# VapC45 PIN-like domain: minibinder variants at the K21–W97 site

Target, VapC45 PIN-like domain-containing protein from Actinomycetes: MAARAGEERFFADESVLGVGKALTIARRDTIHTGHVLIPEVPLGAKDPEWIPIVASKGLVALGRDGKMRTRPGERELIIEHKLRVIRIGDKRDLNGWDMLVRFVRYWGAIEEEITRRGEGPWFLSLMPDGLHEWQLRP

Starting minibinder, 89 residues: MEERRRMEPADFREADRLEAFTLRLLAEAPDSPFAQFLLRAFLQKVRELRAEMRSGPLSEEEIRYIRSELRDIREMLELVREEVRRRRQ

Computed backbone of the complex, before any changes:
């Protein structure tokens, strides 16, 4: 395989796997859990496994909120490893298409926030009206 | 010792089917700029993968990559087709 022009910049976690597949196809800078180019993070990888790896590769993690904004222990891992996180926050039960539309609609804003904020840890919630910071430290 | 081989005829048939599928969806969704954007990206990727498949013998790792990408493209095309169909109803 030919080397990509730039480094990978984004990692889509399993909660948005369809988004991850679409972005990996459409962009040169995105990979997803289970992708052949990140064999260290197979499907089913747990937070203590994938968060350190993704953070060490300098990737911004894309995902969506579950019933809770973060799983038990996840906040601490994000802080410890300085992970940069963007997650869809929406009370509606979004399908894969709607999630992809949301990320693409706000991709310019995502790029601006990445540039502005620099190093992690930080967590942005991607709401219907745009990006909102969620405070990782109480 | 690394072995290299050509993709199977079935792999080329799948790439051909995916290109046709993508072109069909492009024709069926003229009023959706977002669908048009995705489908054009998928079309370009299918064509790039097919060119790589034709370039000569490949390693097993390269073959696995190409097959994985073709599978992902099929899954995404099914998603777009569902959206196109939903809009017609």
């Amino acid at each position: 395989m030919a080397a990509r022009a730039g480094e990978e910049r984004f990692f889509a976690d399993e909660s948005v796997l369809g988004v991850g597949k679409a972005l990996t196809i459409a962009r040169r800078d995105t990979i997803h859990t289970g992708h052949v180019l990140i064999p260290e993070v197979p499907l089913g990888a747990k937070d203590p496994e994938w968060i350190p790896i993704v953070a060490s590769k300098g990737l911004v993690a894309l995902g969506r909120d579950g019933k809770m904004r973060t799983r038990p222990g996840e906040r601490e891992l994000i802080i410890e490893h300085k992970l940069r996180v963007i997650r869809i926050g929406d009370k509606r039960d979004l399908n894969g298409w709607d999630m992809l539309v949301r990320f693409v609609r706000y991709w310019g804003a995502i790029e601006e926030e990445i540039t502005r904020r620099g190093e992690g840890p930080w967590f942005l919630s991607l709401m219907p009206d745009g990006l909102h910071e969620w405070q990782l430290r109480p | 010792m690394e072995e290299r081989r050509r993709m199977e005829p079935a792999d080329f048939r799948e790439a051909d089917r995916l290109e046709a599928f993508t072109l069909r969806l492009l024709a069926e969704a003229p009023d959706s700029p977002f669908a048009q954007f995705l489908l054009r990206a998928f079309l370009q990727k299918v064509r790039e993968l097919r060119a790589e498949m034709r370039s000569g013998p490949l390693s097993e790792e390269e073959i696995r990559y190409i097959r994985s990408e073709l599978r992902d493209i099929r899954e995404m095309l099914e998603l777009v087709r569902e959206e196109v169909r939903r809009r017609r109803q």

## The site and the starting design

Nobody measured binding here: the structures and the outcomes alike were computed by a structure prediction model.

The binder met the target with two of its helices, called helix 2 and helix 3 below. On the target, the site had three parts. The first was a helix carrying G18, K21, A22, T24, I25 and A26, which offered a nonpolar patch around I25 with the positive charge of K21 beside it. The second was a helix carrying W97, L100, V101 and V104, a greasy and partly aromatic surface. The third was made of loops: the N-terminal residues M1 to A3, the positively charged pair R27 and R28, and the stretch H35, V36 and L37.

In the starting design, helix 2 of the binder set F34, A35 and L38 against the W97 helix, and A41, F42 and K45 against A26 and I25. Helix 3 placed Y65 on the H35–L37 loop, D72 and E75 by K21, I73 and M76 around I25, and V80 and E83 on W97. Each variant below is compared with the parent, meaning the best design so far. The starting design was the first parent.

## I25 and the W97 helix

The first variant carried F42L. F42 sat on helix 2 of the binder, with its ring against the target's I25. The variant came out behind the parent in the prediction. The model did not settle on a reliable docking, so the contacts of L42 are unknown. Leucine is also nonpolar but smaller and without a ring, so lost contact area is a likely reason.

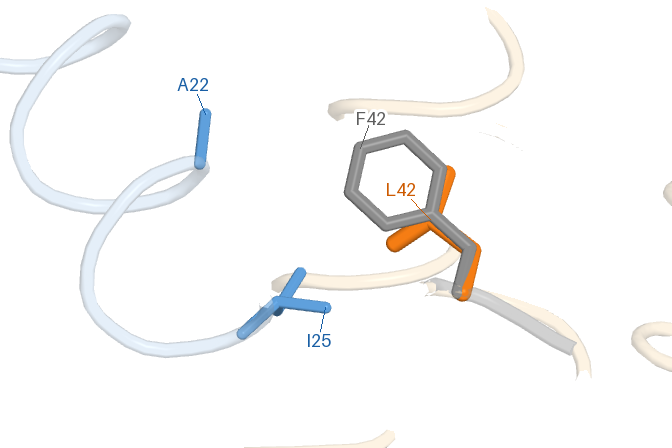
Close-up of F42L, with the old side chain in gray, the new one in orange and the target's A22 and I25 in blue. In every panel, a dashed line is a polar contact in that particular model; the text follows the consensus of the predictions, so the two can differ.

The next variant carried V80A. V80, on helix 3 of the binder, packed against W97 of the target. This was a poorer predicted binder than the parent, and its placement on the target was too uncertain to read contacts from. Alanine offers less nonpolar surface to a large aromatic side chain, which may be why.

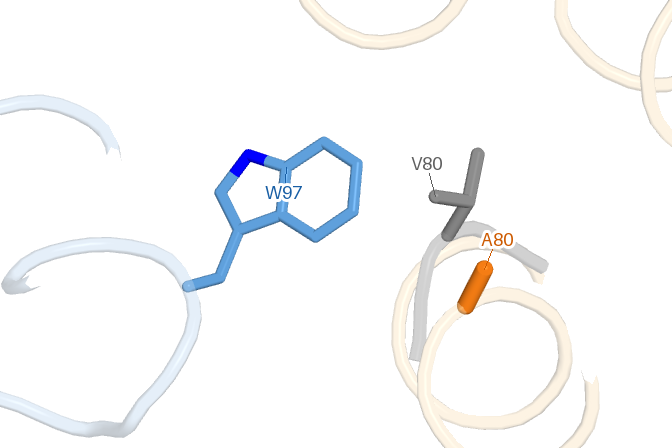
Close-up of V80A, with the target's W97.

V80D changed the same binder residue, again starting from the valine that touched W97. It too fell behind the parent in the prediction, without a dependable pose. Aspartate is charged where valine was nonpolar, probably a poor exchange beside W97.

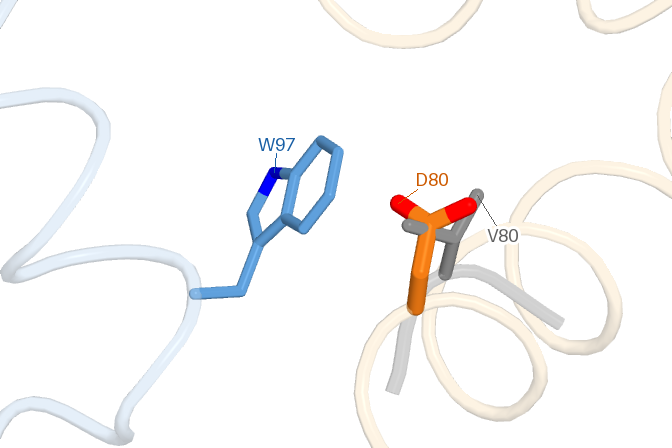
Close-up of V80D, with the target's W97.

L38H moved to helix 2 of the binder, where L38 lay against W97 and L100. The parent stayed ahead in the prediction, and the position of H38 could not be trusted. Histidine has a ring, but it is more polar than leucine, so it was probably less at home against L100 and its nonpolar surroundings.

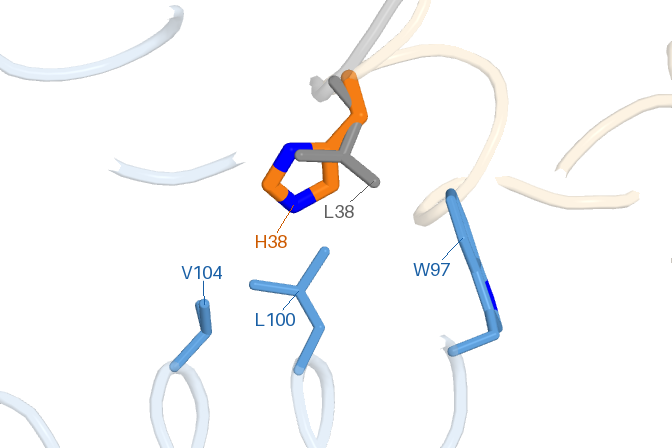
Close-up of L38H, with the target's W97, L100 and V104.

## The charge at K21

D72V replaced an acid on helix 3 of the binder. D72 touched the target's K21 and formed a salt bridge with it. The variant was a poorer predicted binder than the parent, with no trustworthy docking to examine. Valine cannot pair with a positive charge, so the lost salt bridge is a reasonable suspect.

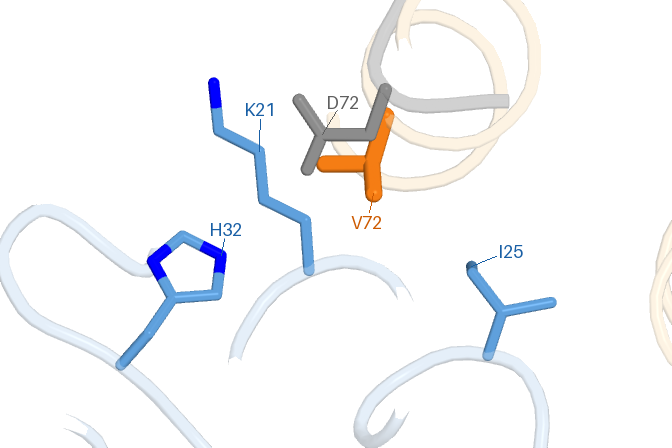
Close-up of D72V, with the target's K21, I25 and H32.

E75R concerned the other acid facing K21. E75, also on helix 3 of the binder, made its own salt bridge with that lysine. The prediction put this variant behind the parent and gave no firm pose. The change swapped a negative charge for a positive one near a lysine, so repulsion would be expected if the helix stayed where it was.

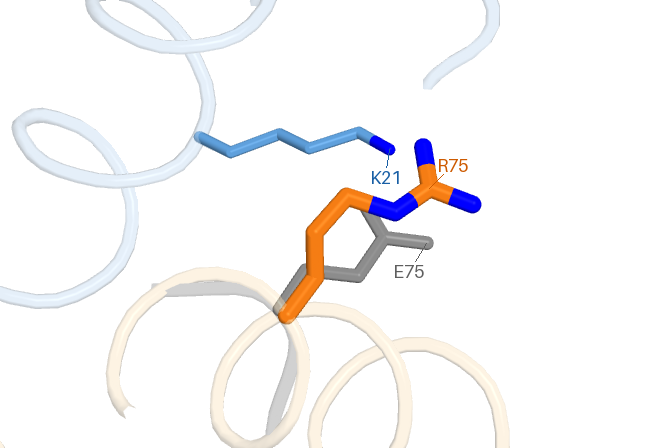
Close-up of E75R, with the variant laid onto the earlier design's pose and the target's K21 shown.

## The far end of helix 3, at W97

E83M took the site back to W97. E83 lay near the end of the binder's interface on helix 3 and rested against that tryptophan. The variant came out behind the parent in the prediction, and how M83 would sit was left unresolved. This is not easy to explain, since methionine is nonpolar and often suits an aromatic neighbor. The known contacts do not give a reason.

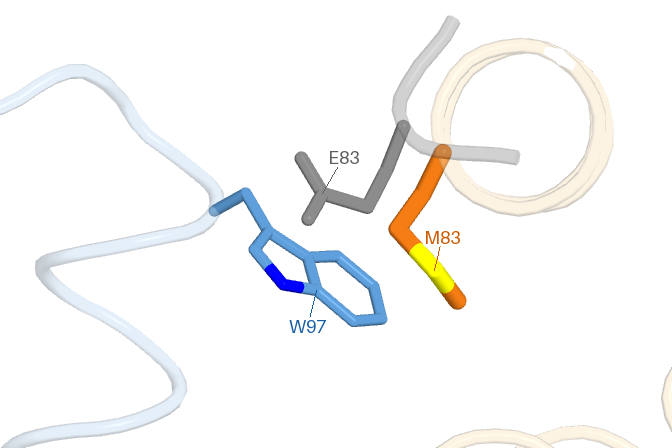
Close-up of E83M, with the target's W97.

E83I tested a branched nonpolar side chain in the same place, replacing the same glutamate contact with W97. It was likewise a poorer predicted binder, again without a pose to rely on. Both replacements removed the acid, but the contacts do not show what the acid was contributing.

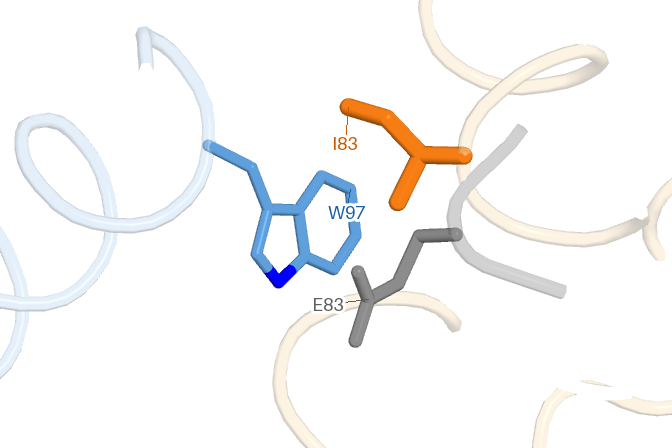
Close-up of E83I, with the target's W97.

## The middle of the interface, from I25 to H35

E69M changed a residue midway along the binder's interface on helix 3. E69 made a hydrogen bond to the target's H35. The variant came out far ahead of the parent in the prediction and became the new parent, so E69M was carried forward. M69 touched T24 and I25 instead of H35. A long, nonpolar side chain probably suited the patch around I25 better than a charged one did.

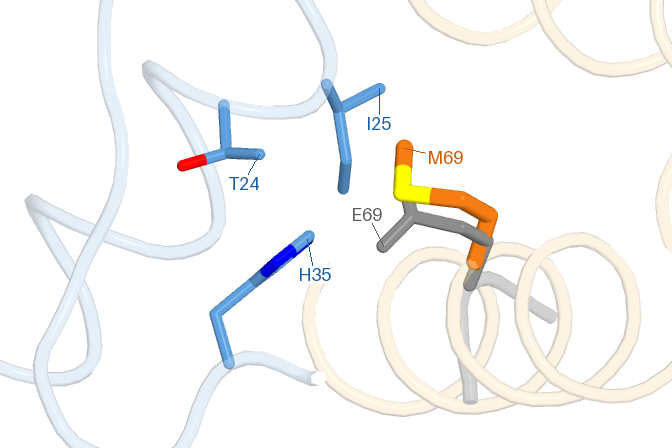
Close-up of E69M, with the target's T24, I25 and H35.

I73V altered the neighboring turn of helix 3, where I73 of the binder packed on I25. The variant came out level with the parent in the prediction, and the parent was kept with its isoleucine. V73 still touched I25. The two side chains are alike in shape and polarity, differing by one carbon, which fits the lack of effect.

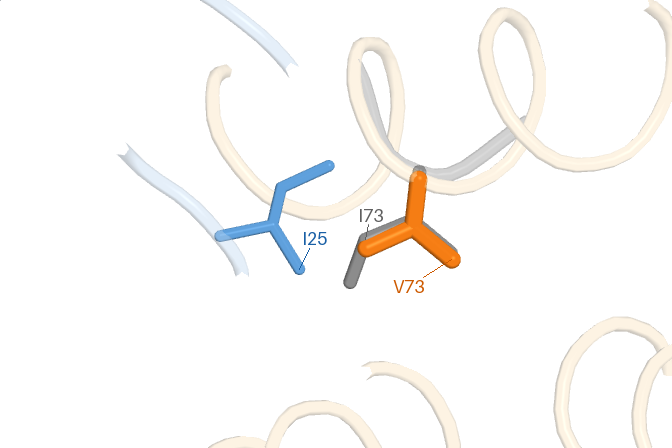
Close-up of I73V, with the target's I25.

K45R lay across from these on helix 2, where the binder's K45 packed on I25. This was a better predicted binder, by a plain margin, and K45R joined E69M in the new parent. R45 kept the contact with I25 but came close to R28 of the target, a like charge that should count against it. Elsewhere, the binder's F42 now touched A22 as well as I25. That extra nonpolar contact may have helped, though the contacts do not fully account for the gain.

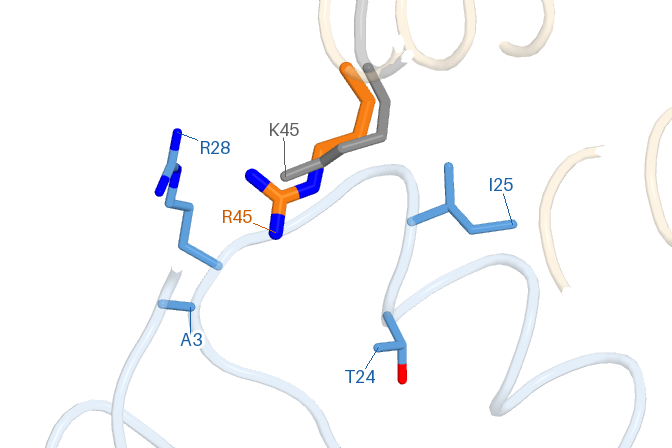
Close-up of K45R, with the target's A3, T24, I25 and R28.

## K21 and the H35–L37 loop

D72A returned to the acid near K21. In the current parent, D72 touched K21 and I25, without the salt bridge seen at the start. The variant ranked about even with the parent in the prediction, and D72 was retained. A72 still reached I25, while Y65 lost its contact with H35 and E75 lost its contact with K21. Alanine is small and nonpolar, so it could probably remain beside I25 at little cost.

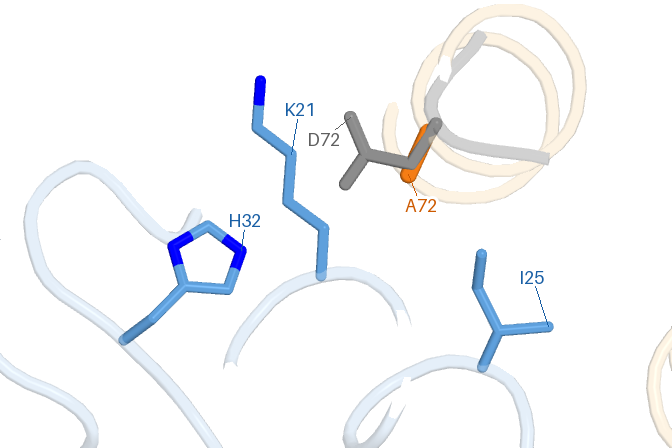
Close-up of D72A, with the target's K21, I25 and H32.

Y65K changed the binder's tyrosine on helix 3, which covered H35, V36 and L37 in the target's loop. The variant fell far behind the parent in the prediction. K65 still touched V36 and L37 but no longer H35. A charged chain without a ring was probably a poor substitute for an aromatic side chain on this largely nonpolar stretch.

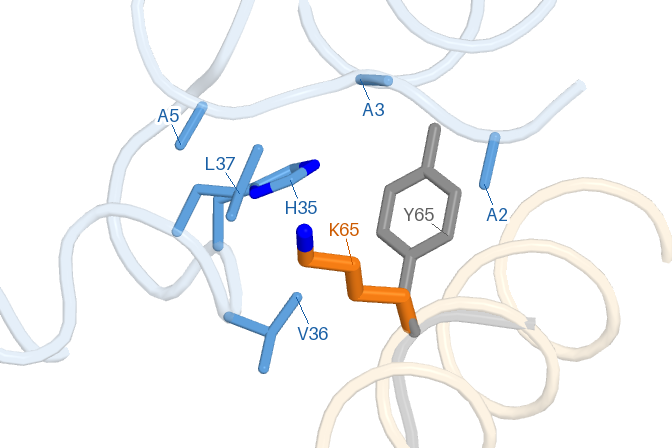
Close-up of Y65K, with the target's A2, A3, A5, H35, V36 and L37.

## I25 and the loop revisited

I73W put a much larger side chain at the position where the binder's I73 met I25. It was a far poorer predicted binder than the parent. W73 touched I25 just as isoleucine had, so the contact alone does not explain the drop. Tryptophan's bulk is the likelier problem, given that the similarly sized valine had made no difference.

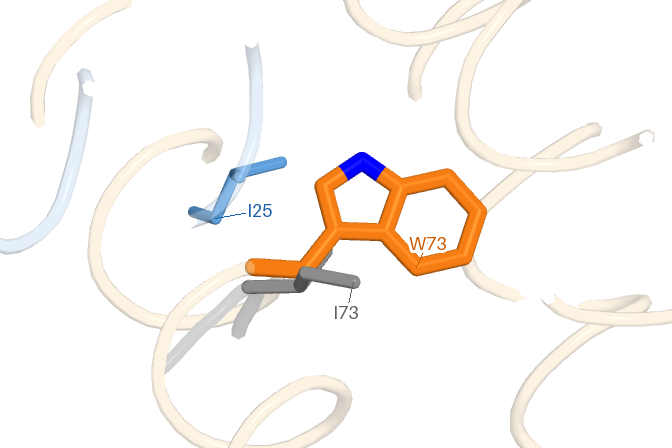
Close-up of I73W, with the target's I25.

F42E changed the helix 2 phenylalanine that, in this parent, touched A22 and I25. The variant came out far behind in the prediction. E42 kept I25 but lost A22, and contacts shifted elsewhere: the binder's L38 and L79 gained touches around W97, while A35 lost W97, Y65 lost H35 and M69 lost I25. A negative charge probably sat badly against the nonpolar A22 and I25.

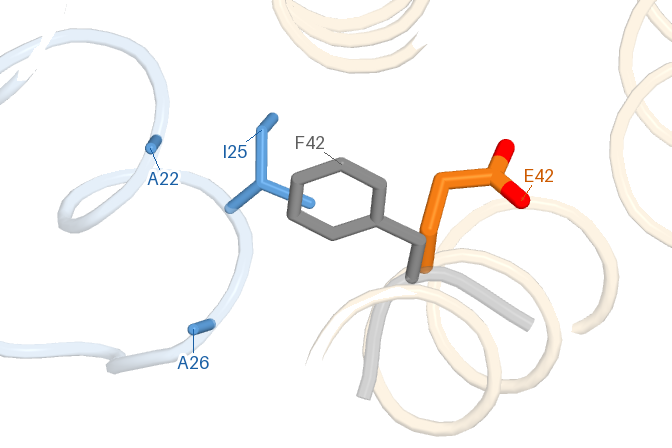
Close-up of F42E, with the target's A22, I25 and A26.

Y65E placed an acid where the binder's Y65 covered H35, V36 and L37. The parent remained far ahead in the prediction. E65 touched only V36, and although D72 regained its salt bridge with K21, that did not make up for the change. As with lysine, the new side chain was charged and had no ring, a likely mismatch for V36 and L37.

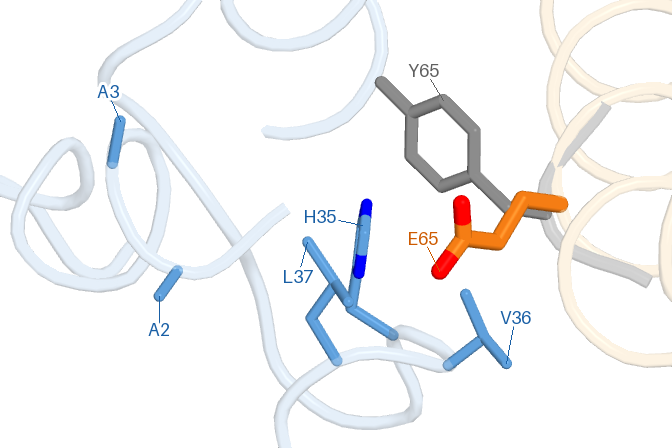
Close-up of Y65E, with the target's A2, A3, H35, V36 and L37.

M76Q changed a helix 3 residue of the binder that touched K21, A22 and I25. The variant was a far better predicted binder than its parent, and M76Q was carried forward with E69M and K45R. Q76 touched the same three residues. Elsewhere, F37 gained V104 and D72 regained its salt bridge with K21, while D72 lost I25 and E75 lost its packing on K21. Glutamine is about as long as methionine but polar, which may suit a place beside a lysine. The contacts do not explain the full size of the gain.

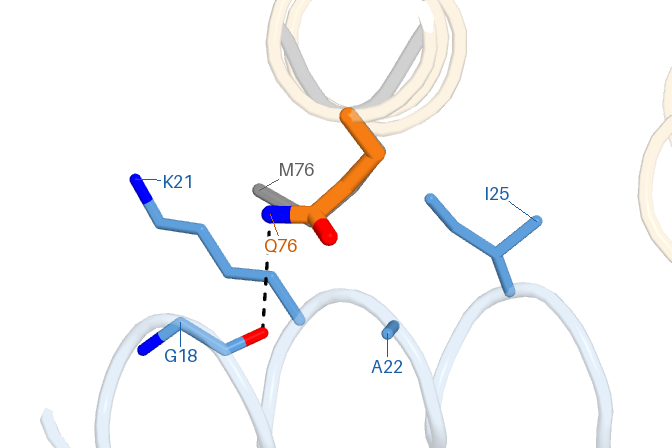
Close-up of M76Q, with the target's G18, K21, A22 and I25.

## The best design

The best design was the last parent, the starting sequence with E69M, K45R and M76Q. It was predicted to be a far better binder than the start: MEERRRMEPADFREADRLEAFTLRLLAEAPDSPFAQFLLRAFLQRVRELRAEMRSGPLSEEEIRYIRSMLRDIREQLELVREEVRRRRQ

In its modelled complex, R45 made hydrogen bonds to the backbone of T24, I25 and R27. E48 formed a salt bridge with R28, E52 bonded to the backbone of M1 and A2, and D72 and E75 both paired with K21.

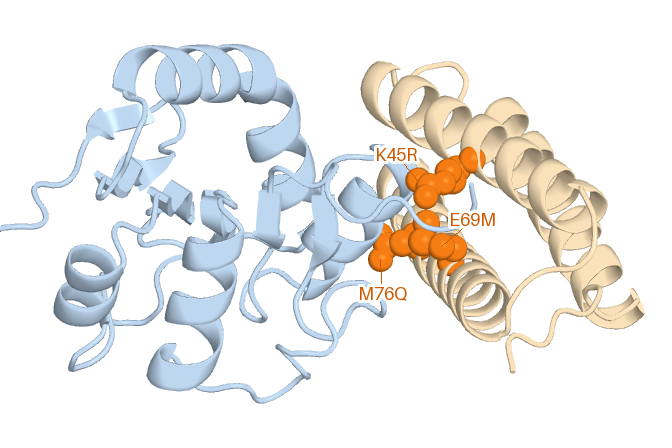
The whole final complex, with the target in pale blue, the binder in pale orange and the side chains that differ from the start as orange spheres.

## What this target wants from a binder

Around I25, the predictions favor nonpolar side chains that fit the space. Position 42 wants phenylalanine: leucine and glutamate both fell behind. Position 73 accepts isoleucine or valine but not tryptophan, and position 69 did better with methionine than with glutamate. At the edges of this patch, polar chains can do well: arginine at 45 and glutamine at 76 were both favored over what they replaced.

Against the H35–L37 loop, keep the tyrosine at 65 and avoid charge there. Against W97 and L100, keep valine at 80 and leucine at 38, avoiding smaller or more polar replacements. Keep glutamate at 83 too, although the reason is unclear.

Near K21, the predictions favor an acid at 75 over a positive charge. Position 72 is less certain: valine fell behind in the first parent, while alanine came out level in a later one. Aspartate is the safer choice, but not a proven need.